Mutating a minibinder against a PepSY-like domain protein

The target was a beta-lactamase-inhibitor-like PepSY-like domain-containing protein from Hymenobacter.

Target sequence: MDILNMKRIVALLFCCALTSHLYAQTYLAKNAMRTREIPVPKNVVKKFKRTYPNAHIDSCYVYGNVEAKEEHYMFYSRQQNRVLNVAFDRHCAFTESKTEISIEELPIALQKTISQNSFHAESIGKVFKLVGSRRKNEIEYLVECFTNYQGNQLKIPMYFNAAGFGANPGFR

Starting binder sequence: MIKSVKEAKEYAKNSKTPEELLELLELAKQYAVAEGVDEEEAEREVERLFDEVSKKNGWFLYKV

The predicted pose of the binder on its target:
């Protein structure tokens, strides 16, 4: 095996390691502005554990808006092998969530939209229910769609309302 | 369906949450790497855009 083939093998192994199920959480860790030394407030942790006693917390991030003096503690967790990401503010009020659900749990109109596959996905990955203040108290859904682009599998997030119509993330 | 690096970056710049921003920037990175951009360079561009959009919106995101 020559040096060129060795570099290709090493590159393939490296790429495979980056495609793990924890890729989204690793990506968030790499893109956090900094690690805070201040722990999550004990009352907020207690609120999460009381509300979701069977969930396993993977990590916590705090985000917000400096000018609005907002802080939101997002718990990245799993419950029964499903993604459970939930945020509370410092007063333990729910602010948003992203929870994994099955396709059968989607609104019927959206199930039909996915079945018709008018957007031409090669396959469907995880499906999520999205709830929160940034969604004007409406429920939205995220469908992970996989497509082939020039021999590469890409994961494309597609957002829908309950009626099964697309909702562009940046312009809702 | 988002079809390119340029389109993914455009949508990312109009994101309403940090999680939405990261999701769309990951897509932009995936397209760029598929087009042959070096992965480390693509990651640096993601970090630059994340900081740019976060600053524009007054956002912060910290791991705790």
């Amino acid at each position: 095996m020559d040096i060129l083939n060795m570099k290709r093998i090493v590159a393939l192994l490296f790429c495979c390691a980056l495609t793990s199920h924890l890729y989204a959480q690793t990506y968030l860790a790499k893109n956090a502005m900094r690690t805070r030394e201040i722990p999550v407030p004990k009352n907020v942790v207690k609120k999460f554990k009381r509300t979701y006693p069977n969930a396993h917390i993977d990590s916590c991030y705090v985000y917000g808006n400096v000018e609005a003096k907002e802080e939101h503690y997002m718990f990245y967790s799993r419950q029964q092998n499903r993604v459970l990401n939930v945020a509370f503010d410092r007063h333990c009020a729910f602010t948003e969530s992203k929870t994994e659900i099955s396709i059968e749990e989607l609104p019927i109109a959206l199930q039909k939209t996915i079945s018709q596959n008018s957007f031409h996905a090669e396959s469907i990955g995880k499906v999520f229910k999205l709830v929160g203040s940034r969604r004007k108290n409406e429920i939205e859904y995220l469908v992970e769609c996989f497509t082939n682009y020039q021999g590469n599998q890409l994961k494309i997030p597609m957002y829908f309302n309950a009626a099964g119509f697309g909702a562009n993330p940046g312009f809702r | 369906m988002i079809k390119s690096v340029k389109e993914a970056k455009e949508y990312a710049k109009n994101s309403k949450t940090p999680e939405e921003l990261l999701e769309l920037l990951e897509l932009a990175k995936q397209y760029a790497v598929a087009e042959g951009v070096d992965e480390e360079e693509a990651e640096r561009e993601v970090e630059r855009l994340f900081d740019e959009v976060s600053k524009k919106n007054g956002w912060f995101l910290y791991k705790v």

All structures and binding outcomes here came from computed models of the complex, and none was measured.

Round 1 put Thr17→Arg and Leu24→Trp into the binder, and its predicted affinity rose. Thr17, in the loop before helix 2, had rested against the target's Arg134. Arginine instead formed a salt bridge with target Glu96, though it also came near the positive charge of target Arg135. On helix 2, Leu24 had touched only target Pro169, whereas the broad tryptophan ring reached Pro157 and Tyr159 too. The binder's Glu23 also gained a hydrogen bond to that tyrosine. Either the charge pairing or the wider packing could have helped, and both mutations were carried forward.

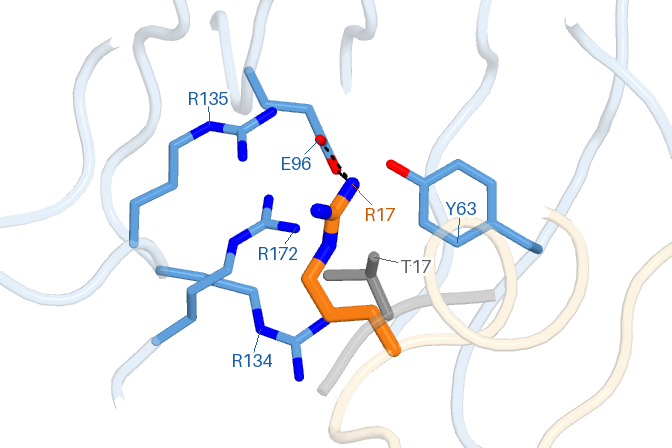
Thr17→Arg near target Glu96, Arg134 and Arg135, with the old side chain gray, the new one orange and the target's residues blue. Dashes in these pictures mark polar contacts in a single prediction; a bond that most other predictions lack is treated as absent in the text.

Round 2 tried Phe60→Tyr in the binder's C-terminal strand, and modelled binding went down. Phenylalanine had lain along the target from Val62 to Val66. Tyrosine kept the backbone hydrogen bond to target Gly64 and added a hydrogen bond to Glu67, but its packing was confined to Val66 and Glu67. The binder's Lys63 also lost its backbone bonds with target Arg34 and Arg36. The new polar contact apparently did not pay for the poorer seating of the strand, so Phe60 stayed.

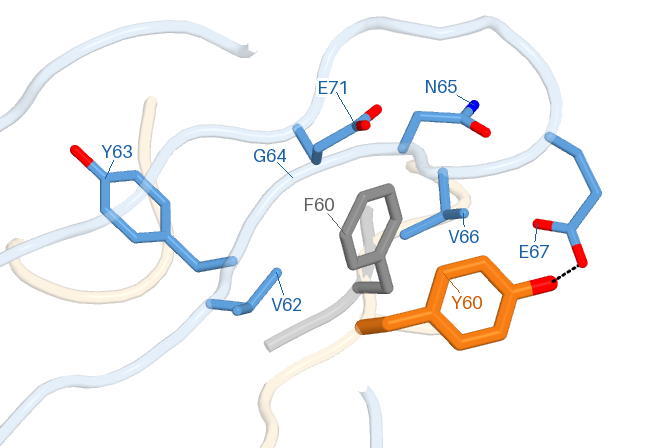
Phe60→Tyr beside target residues Val62 through Glu67 and Glu71.

Round 3 paired Trp24→Ile with Glu43→Tyr: a far worse binder in the prediction. The complex could not be placed reliably, so there were no new contacts to interpret. Isoleucine presumably could not cover target Pro157, Tyr159 and Pro169 as tryptophan had. Glu43, on the binder's helix 3, had made no consistent contact, but its replacement could also have contributed. Neither mutation was kept.

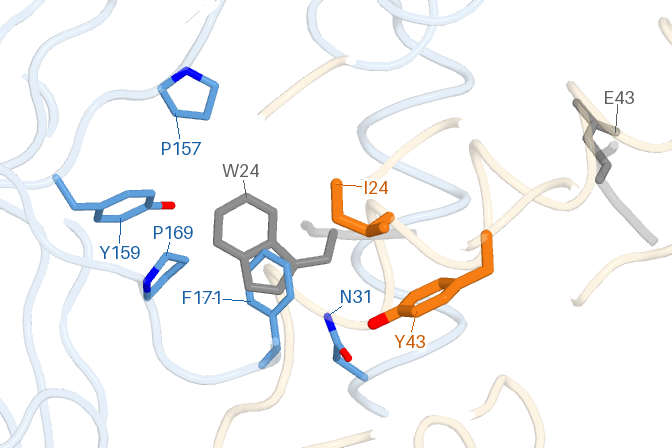
Trp24→Ile and Glu43→Tyr, with target Asn31, Pro157, Tyr159, Pro169 and Phe171.

Round 4 brought Gln30→Leu on helix 2 and Phe50→Leu on helix 3, a probable impairment according to the model. Gln30 had leaned on target Leu154 and hydrogen-bonded to the backbone of Lys155. A leucine side chain cannot make that bond, and this one only grazed Leu154. Leu50 picked up a contact with target Ala32 that Phe50 had lacked. The missing hydrogen bond was a plausible cause, although the two changes were not separated, and both were dropped.

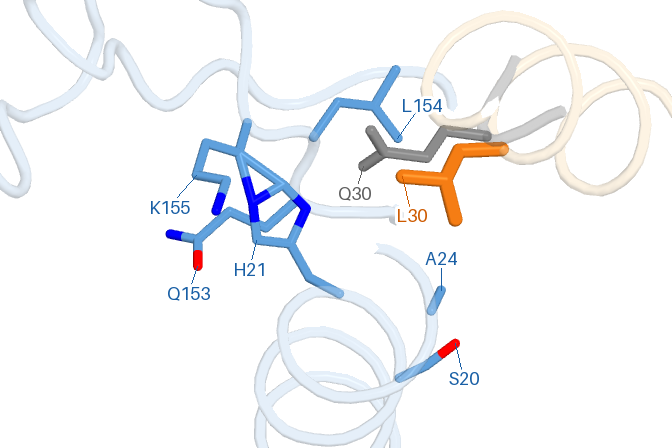
Gln30→Leu near target Gln153, Leu154 and Lys155.

With Phe50→Val and Leu61→Tyr in round 5, the binder's predicted affinity held about steady. Position 50 had no lasting contact before or after. In the strand, Leu61 had packed against target Met33, Tyr61 and Tyr63. Tyrosine kept the two aromatic partners and traded Met33 for a hydrogen bond to target Tyr76, while its strand neighbours lost contacts with target Arg36. Gains and losses may have cancelled, and the round 1 design remained the best design so far.

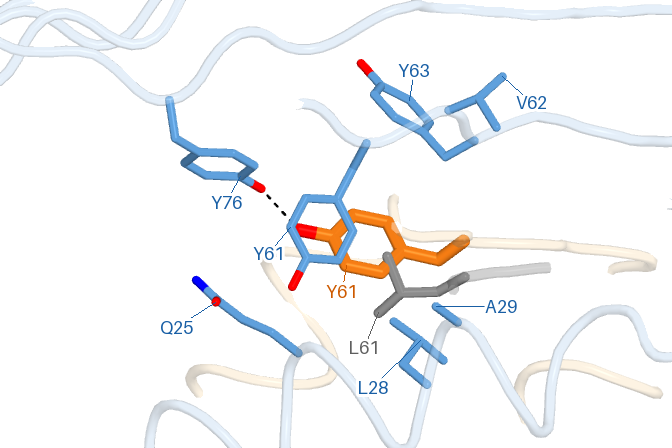
Leu61→Tyr near target Tyr61, Tyr63 and Tyr76, with the old binder laid onto the new pose.

Round 6 introduced Glu19→His and Gly58→Asn, and computed binding went up. Glu19, early in helix 2, had only brushed target Met74, Tyr76 and Lys98, whereas the histidine ring settled against Tyr63 and Met74. In the loop before the binder's strand, Asn58 preserved glycine's backbone bond with target Val66 and added packing and a hydrogen bond to Glu67. Elsewhere, binder Glu20 gained a salt bridge with target Arg172, and binder Arg17 no longer sat near target Arg135. Both sites gained contacts, so neither could take sole credit. Both mutations joined the best design so far.

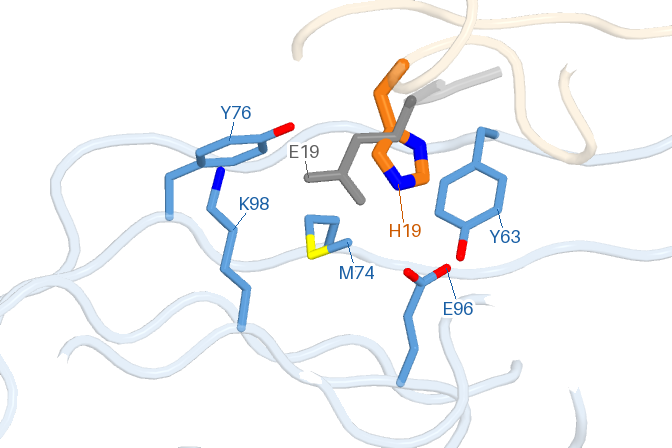
Glu19→His among target Tyr63, Met74, Tyr76, Glu96 and Lys98.

Round 7 combined Gln30→Met with Leu61→Ala and gave a binder predicted to be worse. Methionine touched target Leu154, as glutamine had. Alanine gave up leucine's contacts with target Tyr61 and Tyr63 and met only Met33, and the salt bridge from binder Glu20 disappeared. A methyl group was probably too small to cover the two rings, though the loss of the amide at position 30 might also have mattered. The pair was discarded.

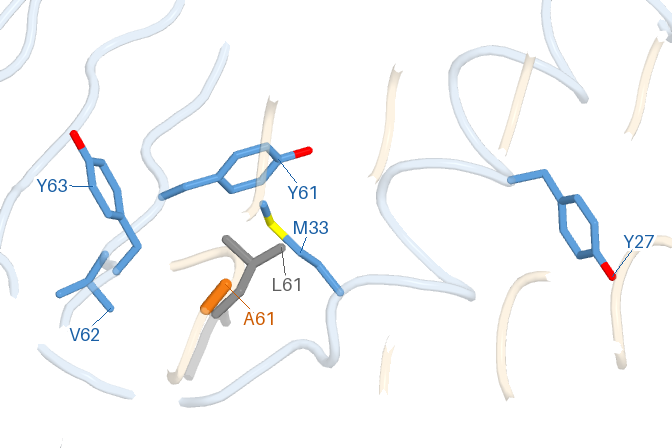
Leu61→Ala near target Met33, Tyr61 and Tyr63.

Ala34→Arg and Glu47→Pro, in round 8, amounted to a large predicted impairment. Late in helix 2, arginine retained alanine's contacts with target Tyr149 and Asn152 and added Leu154. Pro47 touched target Asn31 and Ala32, where glutamate had found no regular partner. However, the binder shifted, its Met1 leaving target Phe119 and Met158 and its Trp24 leaving Tyr159. Proline lacks the backbone NH that a helix relies on and may have distorted helix 3, or the bulky arginine may have displaced the binder. Neither was retained.

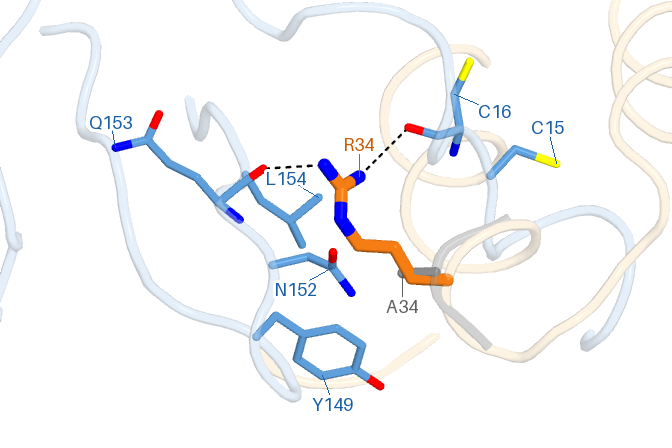
Ala34→Arg near target Tyr149, Asn152 and Leu154, with the old binder laid onto the new pose.

When the binder carried Trp24→Leu and Trp59→Phe in round 9, its expected affinity fell. Returning to leucine cut position 24 back to target Pro169 alone, without Pro157 or Tyr159. Strand position 59 merely skimmed target Gly64 and Asn65 with either ring. The binder moved, and its Met1 lost target Ala121 and Thr147. Together with rounds 1 and 3, this suggested that the proline and tyrosine patch suited a large aromatic ring, although position 24 never changed alone. Both tryptophans stayed.

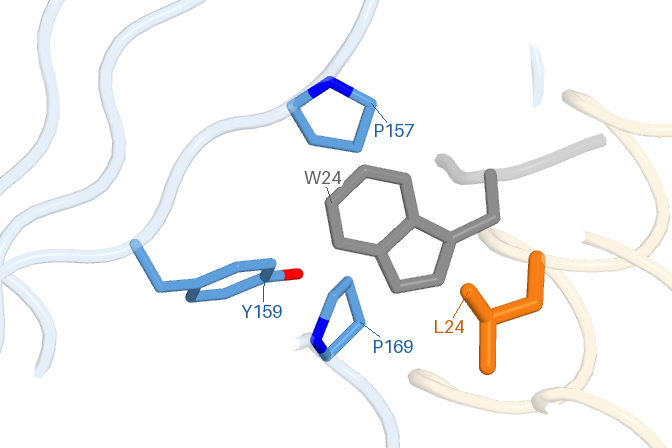
Trp24→Leu beside target Pro157, Tyr159 and Pro169.

Round 10 made the single mutation Phe50→Gln, and predicted binding went down. Neither residue held a steady contact with the target in this comparison, so the contacts did not explain the result. Phenylalanine might have supported the binder's own packing around helix 3 better than a polar amide could. Phe50 was kept.

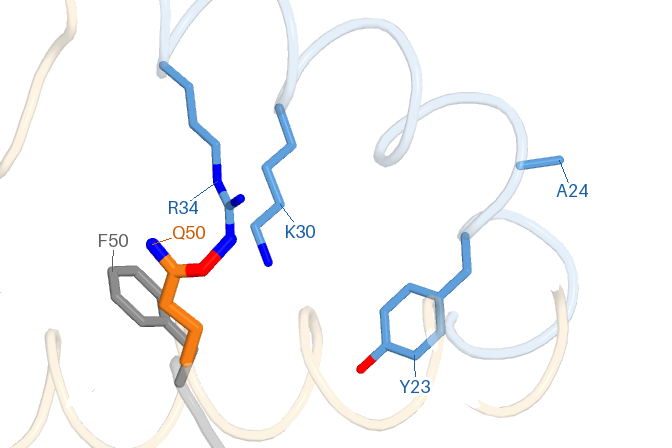
Phe50→Gln, with target Tyr23, Ala24, Lys30 and Arg34.

Round 11 was Glu23→Asp with Phe60→His: a much poorer binder, as modelled. On helix 2, Glu23 had packed against target Pro157 and hydrogen-bonded to Tyr159, and aspartate, one carbon shorter, scarcely reached either. The smaller, more polar histidine lost phenylalanine's broad packing along target Val62 to Val66 and Glu71, as well as the backbone bond to Gly64. The binder also shifted. Two separate anchors seemed to have loosened at once, and both mutations were left behind.

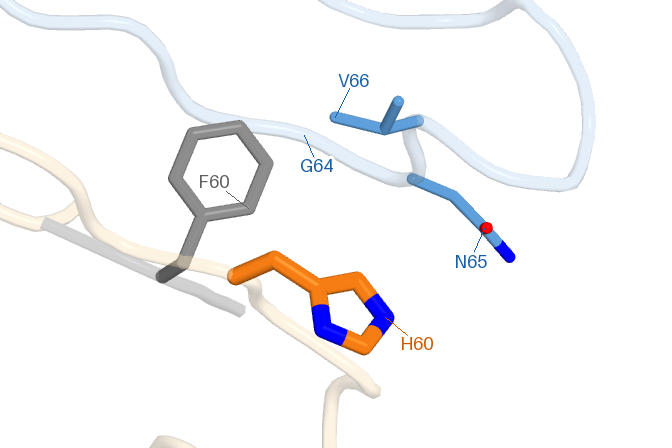
Phe60→His near target Gly64, Asn65 and Val66, with the old binder laid onto the new pose.

Round 12 tested Glu23→Phe alone, and the model indicated a severe impairment. The ring still lay against target Pro157 but could not hydrogen-bond to Tyr159. Farther away, binder Met1 lost target Phe119 and Ala121. Hydrophobic contact alone was apparently not enough at position 23, and the extra bulk may have disturbed the surrounding fit. The mutation was rejected.

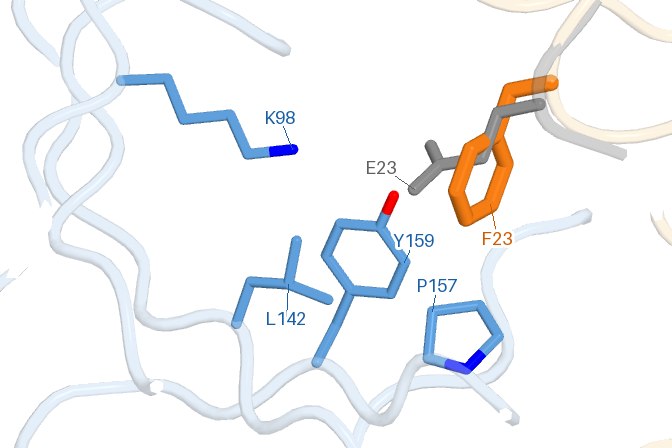
Glu23→Phe among target Lys98, Leu142, Pro157 and Tyr159.

With Val46→Leu and Leu61→Lys in round 13, computed affinity fell sharply. Position 46, on helix 3, had no regular target contact either way. Lysine abandoned leucine's place against target Tyr61 and Tyr63 and only grazed Arg34 and Thr35. The binder moved, and its Met1 lost several partners. A charged side chain probably suited that aromatic patch poorly, though Leu46 could have upset the binder's own packing. Neither was carried forward.

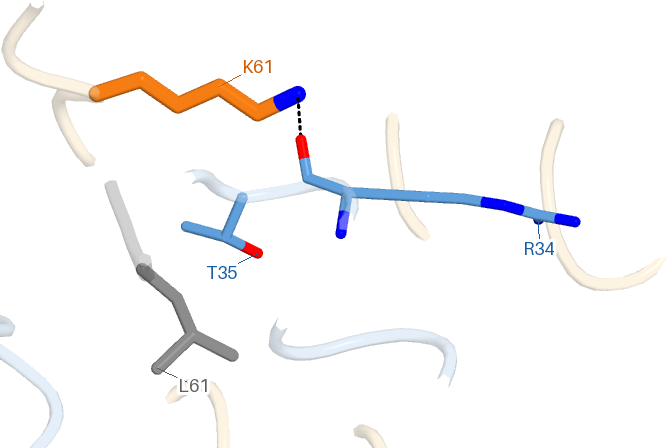
Leu61→Lys near target Arg34 and Thr35, with the old binder laid onto the new pose.

Round 14 made two mutations on helix 2, His19→Glu and Glu26→Asp, and modelled binding declined. Restoring glutamate removed histidine's packing against target Tyr63 and Met74 and put a negative charge near target Glu96. Asp26 made glancing contact with target Leu28, where Glu26 had had no steady partner. Lost packing and repulsion at position 19 offered the likelier explanation, in line with round 6. The best design so far was unchanged.

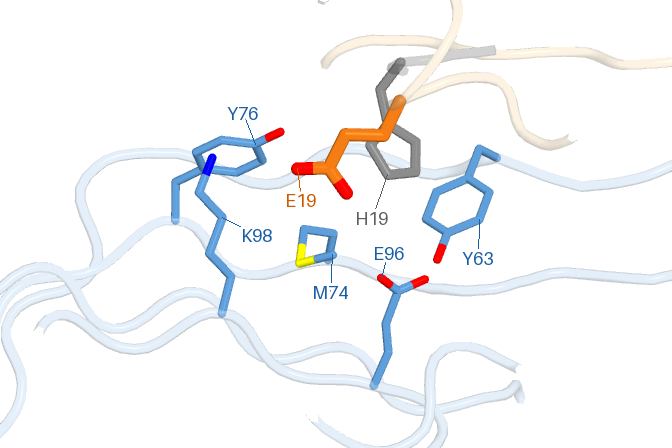
His19→Glu among target Tyr63, Met74, Tyr76, Glu96 and Lys98.

Round 15 tried Glu35→Ser and Trp59→Ser: a probable wash, going by the prediction. Ser35, on helix 2, kept the hydrogen bond to target Tyr149 but lost glutamate's packing against it. Position 59 stayed marginal, brushing target Gly64, while hydrogen bonds from binder Asn57 and Asn58 rearranged. Tolerating the loss of so large a ring suggested that Trp59 contributed little to the interface. With no clear gain, the pair was not adopted.

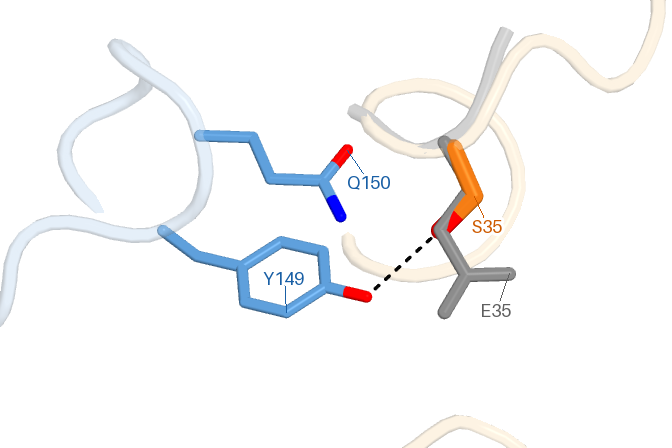
Glu35→Ser beside target Tyr149 and Gln150.

In round 16 the binder carried Glu23→Gln alone, and its predicted affinity rose. Glutamine has the same reach as glutamate, and it kept both the packing against target Pro157 and the hydrogen bond to Tyr159. No contact was gained, and binder Trp24 lost target Pro169, so the contacts did not account for the improvement. One possibility was that a neutral amide cost less to shield from water than a carboxylate. The mutation was kept.

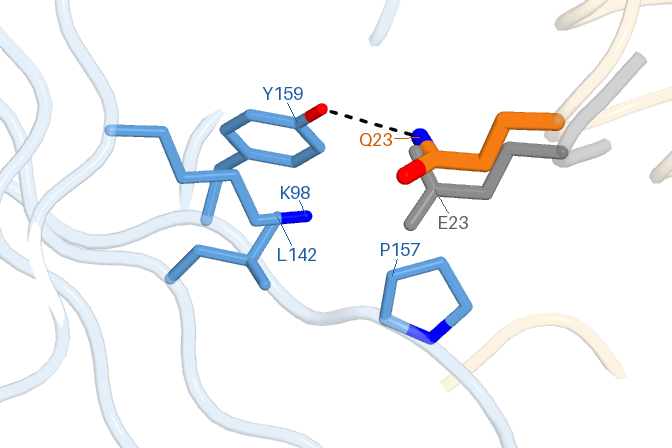
Glu23→Gln among target Lys98, Leu142, Pro157 and Tyr159.

The round 16 design was the best overall, carrying Thr17→Arg, Glu19→His, Glu23→Gln, Leu24→Trp and Gly58→Asn. It was predicted to bind far better than the start, with a confidently modelled interface.

Final binder sequence: MIKSVKEAKEYAKNSKRPHELLQWLELAKQYAVAEGVDEEEAEREVERLFDEVSKKNNWFLYKV

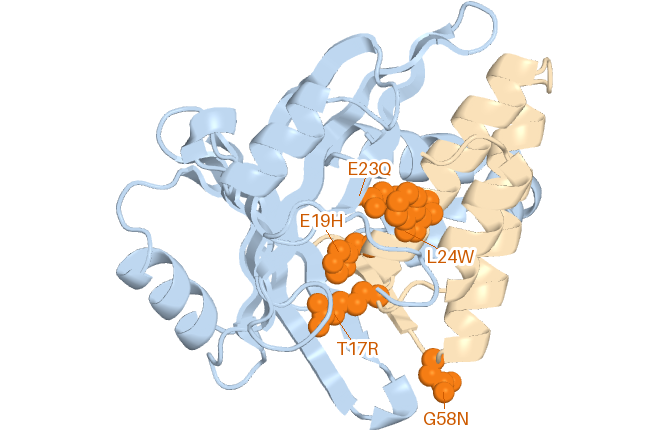
The whole final complex, with the target pale blue, the binder pale orange and the side chains that differ from the start as orange spheres.

The predictions favored a binder that held this target with both its C-terminal strand and helix 2. Binder positions 58, 60, 62 and 64 paired backbone to backbone with target Val66, Gly64, Val62 and Cys60, and binder Lys63 bonded to the backbone of target Arg34 and Arg36. Along that stretch, the preferred side chains were phenylalanine at 60 and one large enough to cover target Tyr61 and Tyr63 at 61, meaning leucine or perhaps tyrosine. Asn58 added contact with target Glu67.

On and beside helix 2, the models favored arginine at 17 opposite target Glu96, histidine at 19 against target Tyr63 and Met74, a neutral hydrogen-bonding glutamine at 23, and tryptophan at 24 over target Pro157 and Tyr159. Binder Gln30 supplied a hydrogen bond to the target backbone, and binder Met1, never mutated, lost contacts in many of the poorer designs. Positions 35 and 59 appeared tolerant.

Single mutations argued against tyrosine at 60, phenylalanine at 23 and glutamine at 50. Less certainly, because they came in pairs, the predictions also disfavored an acid at 19, a shorter side chain at 23, aliphatic residues at 24, nonpolar ones at 30, histidine at 60, alanine or lysine at 61, and arginine at 34 combined with proline in helix 3.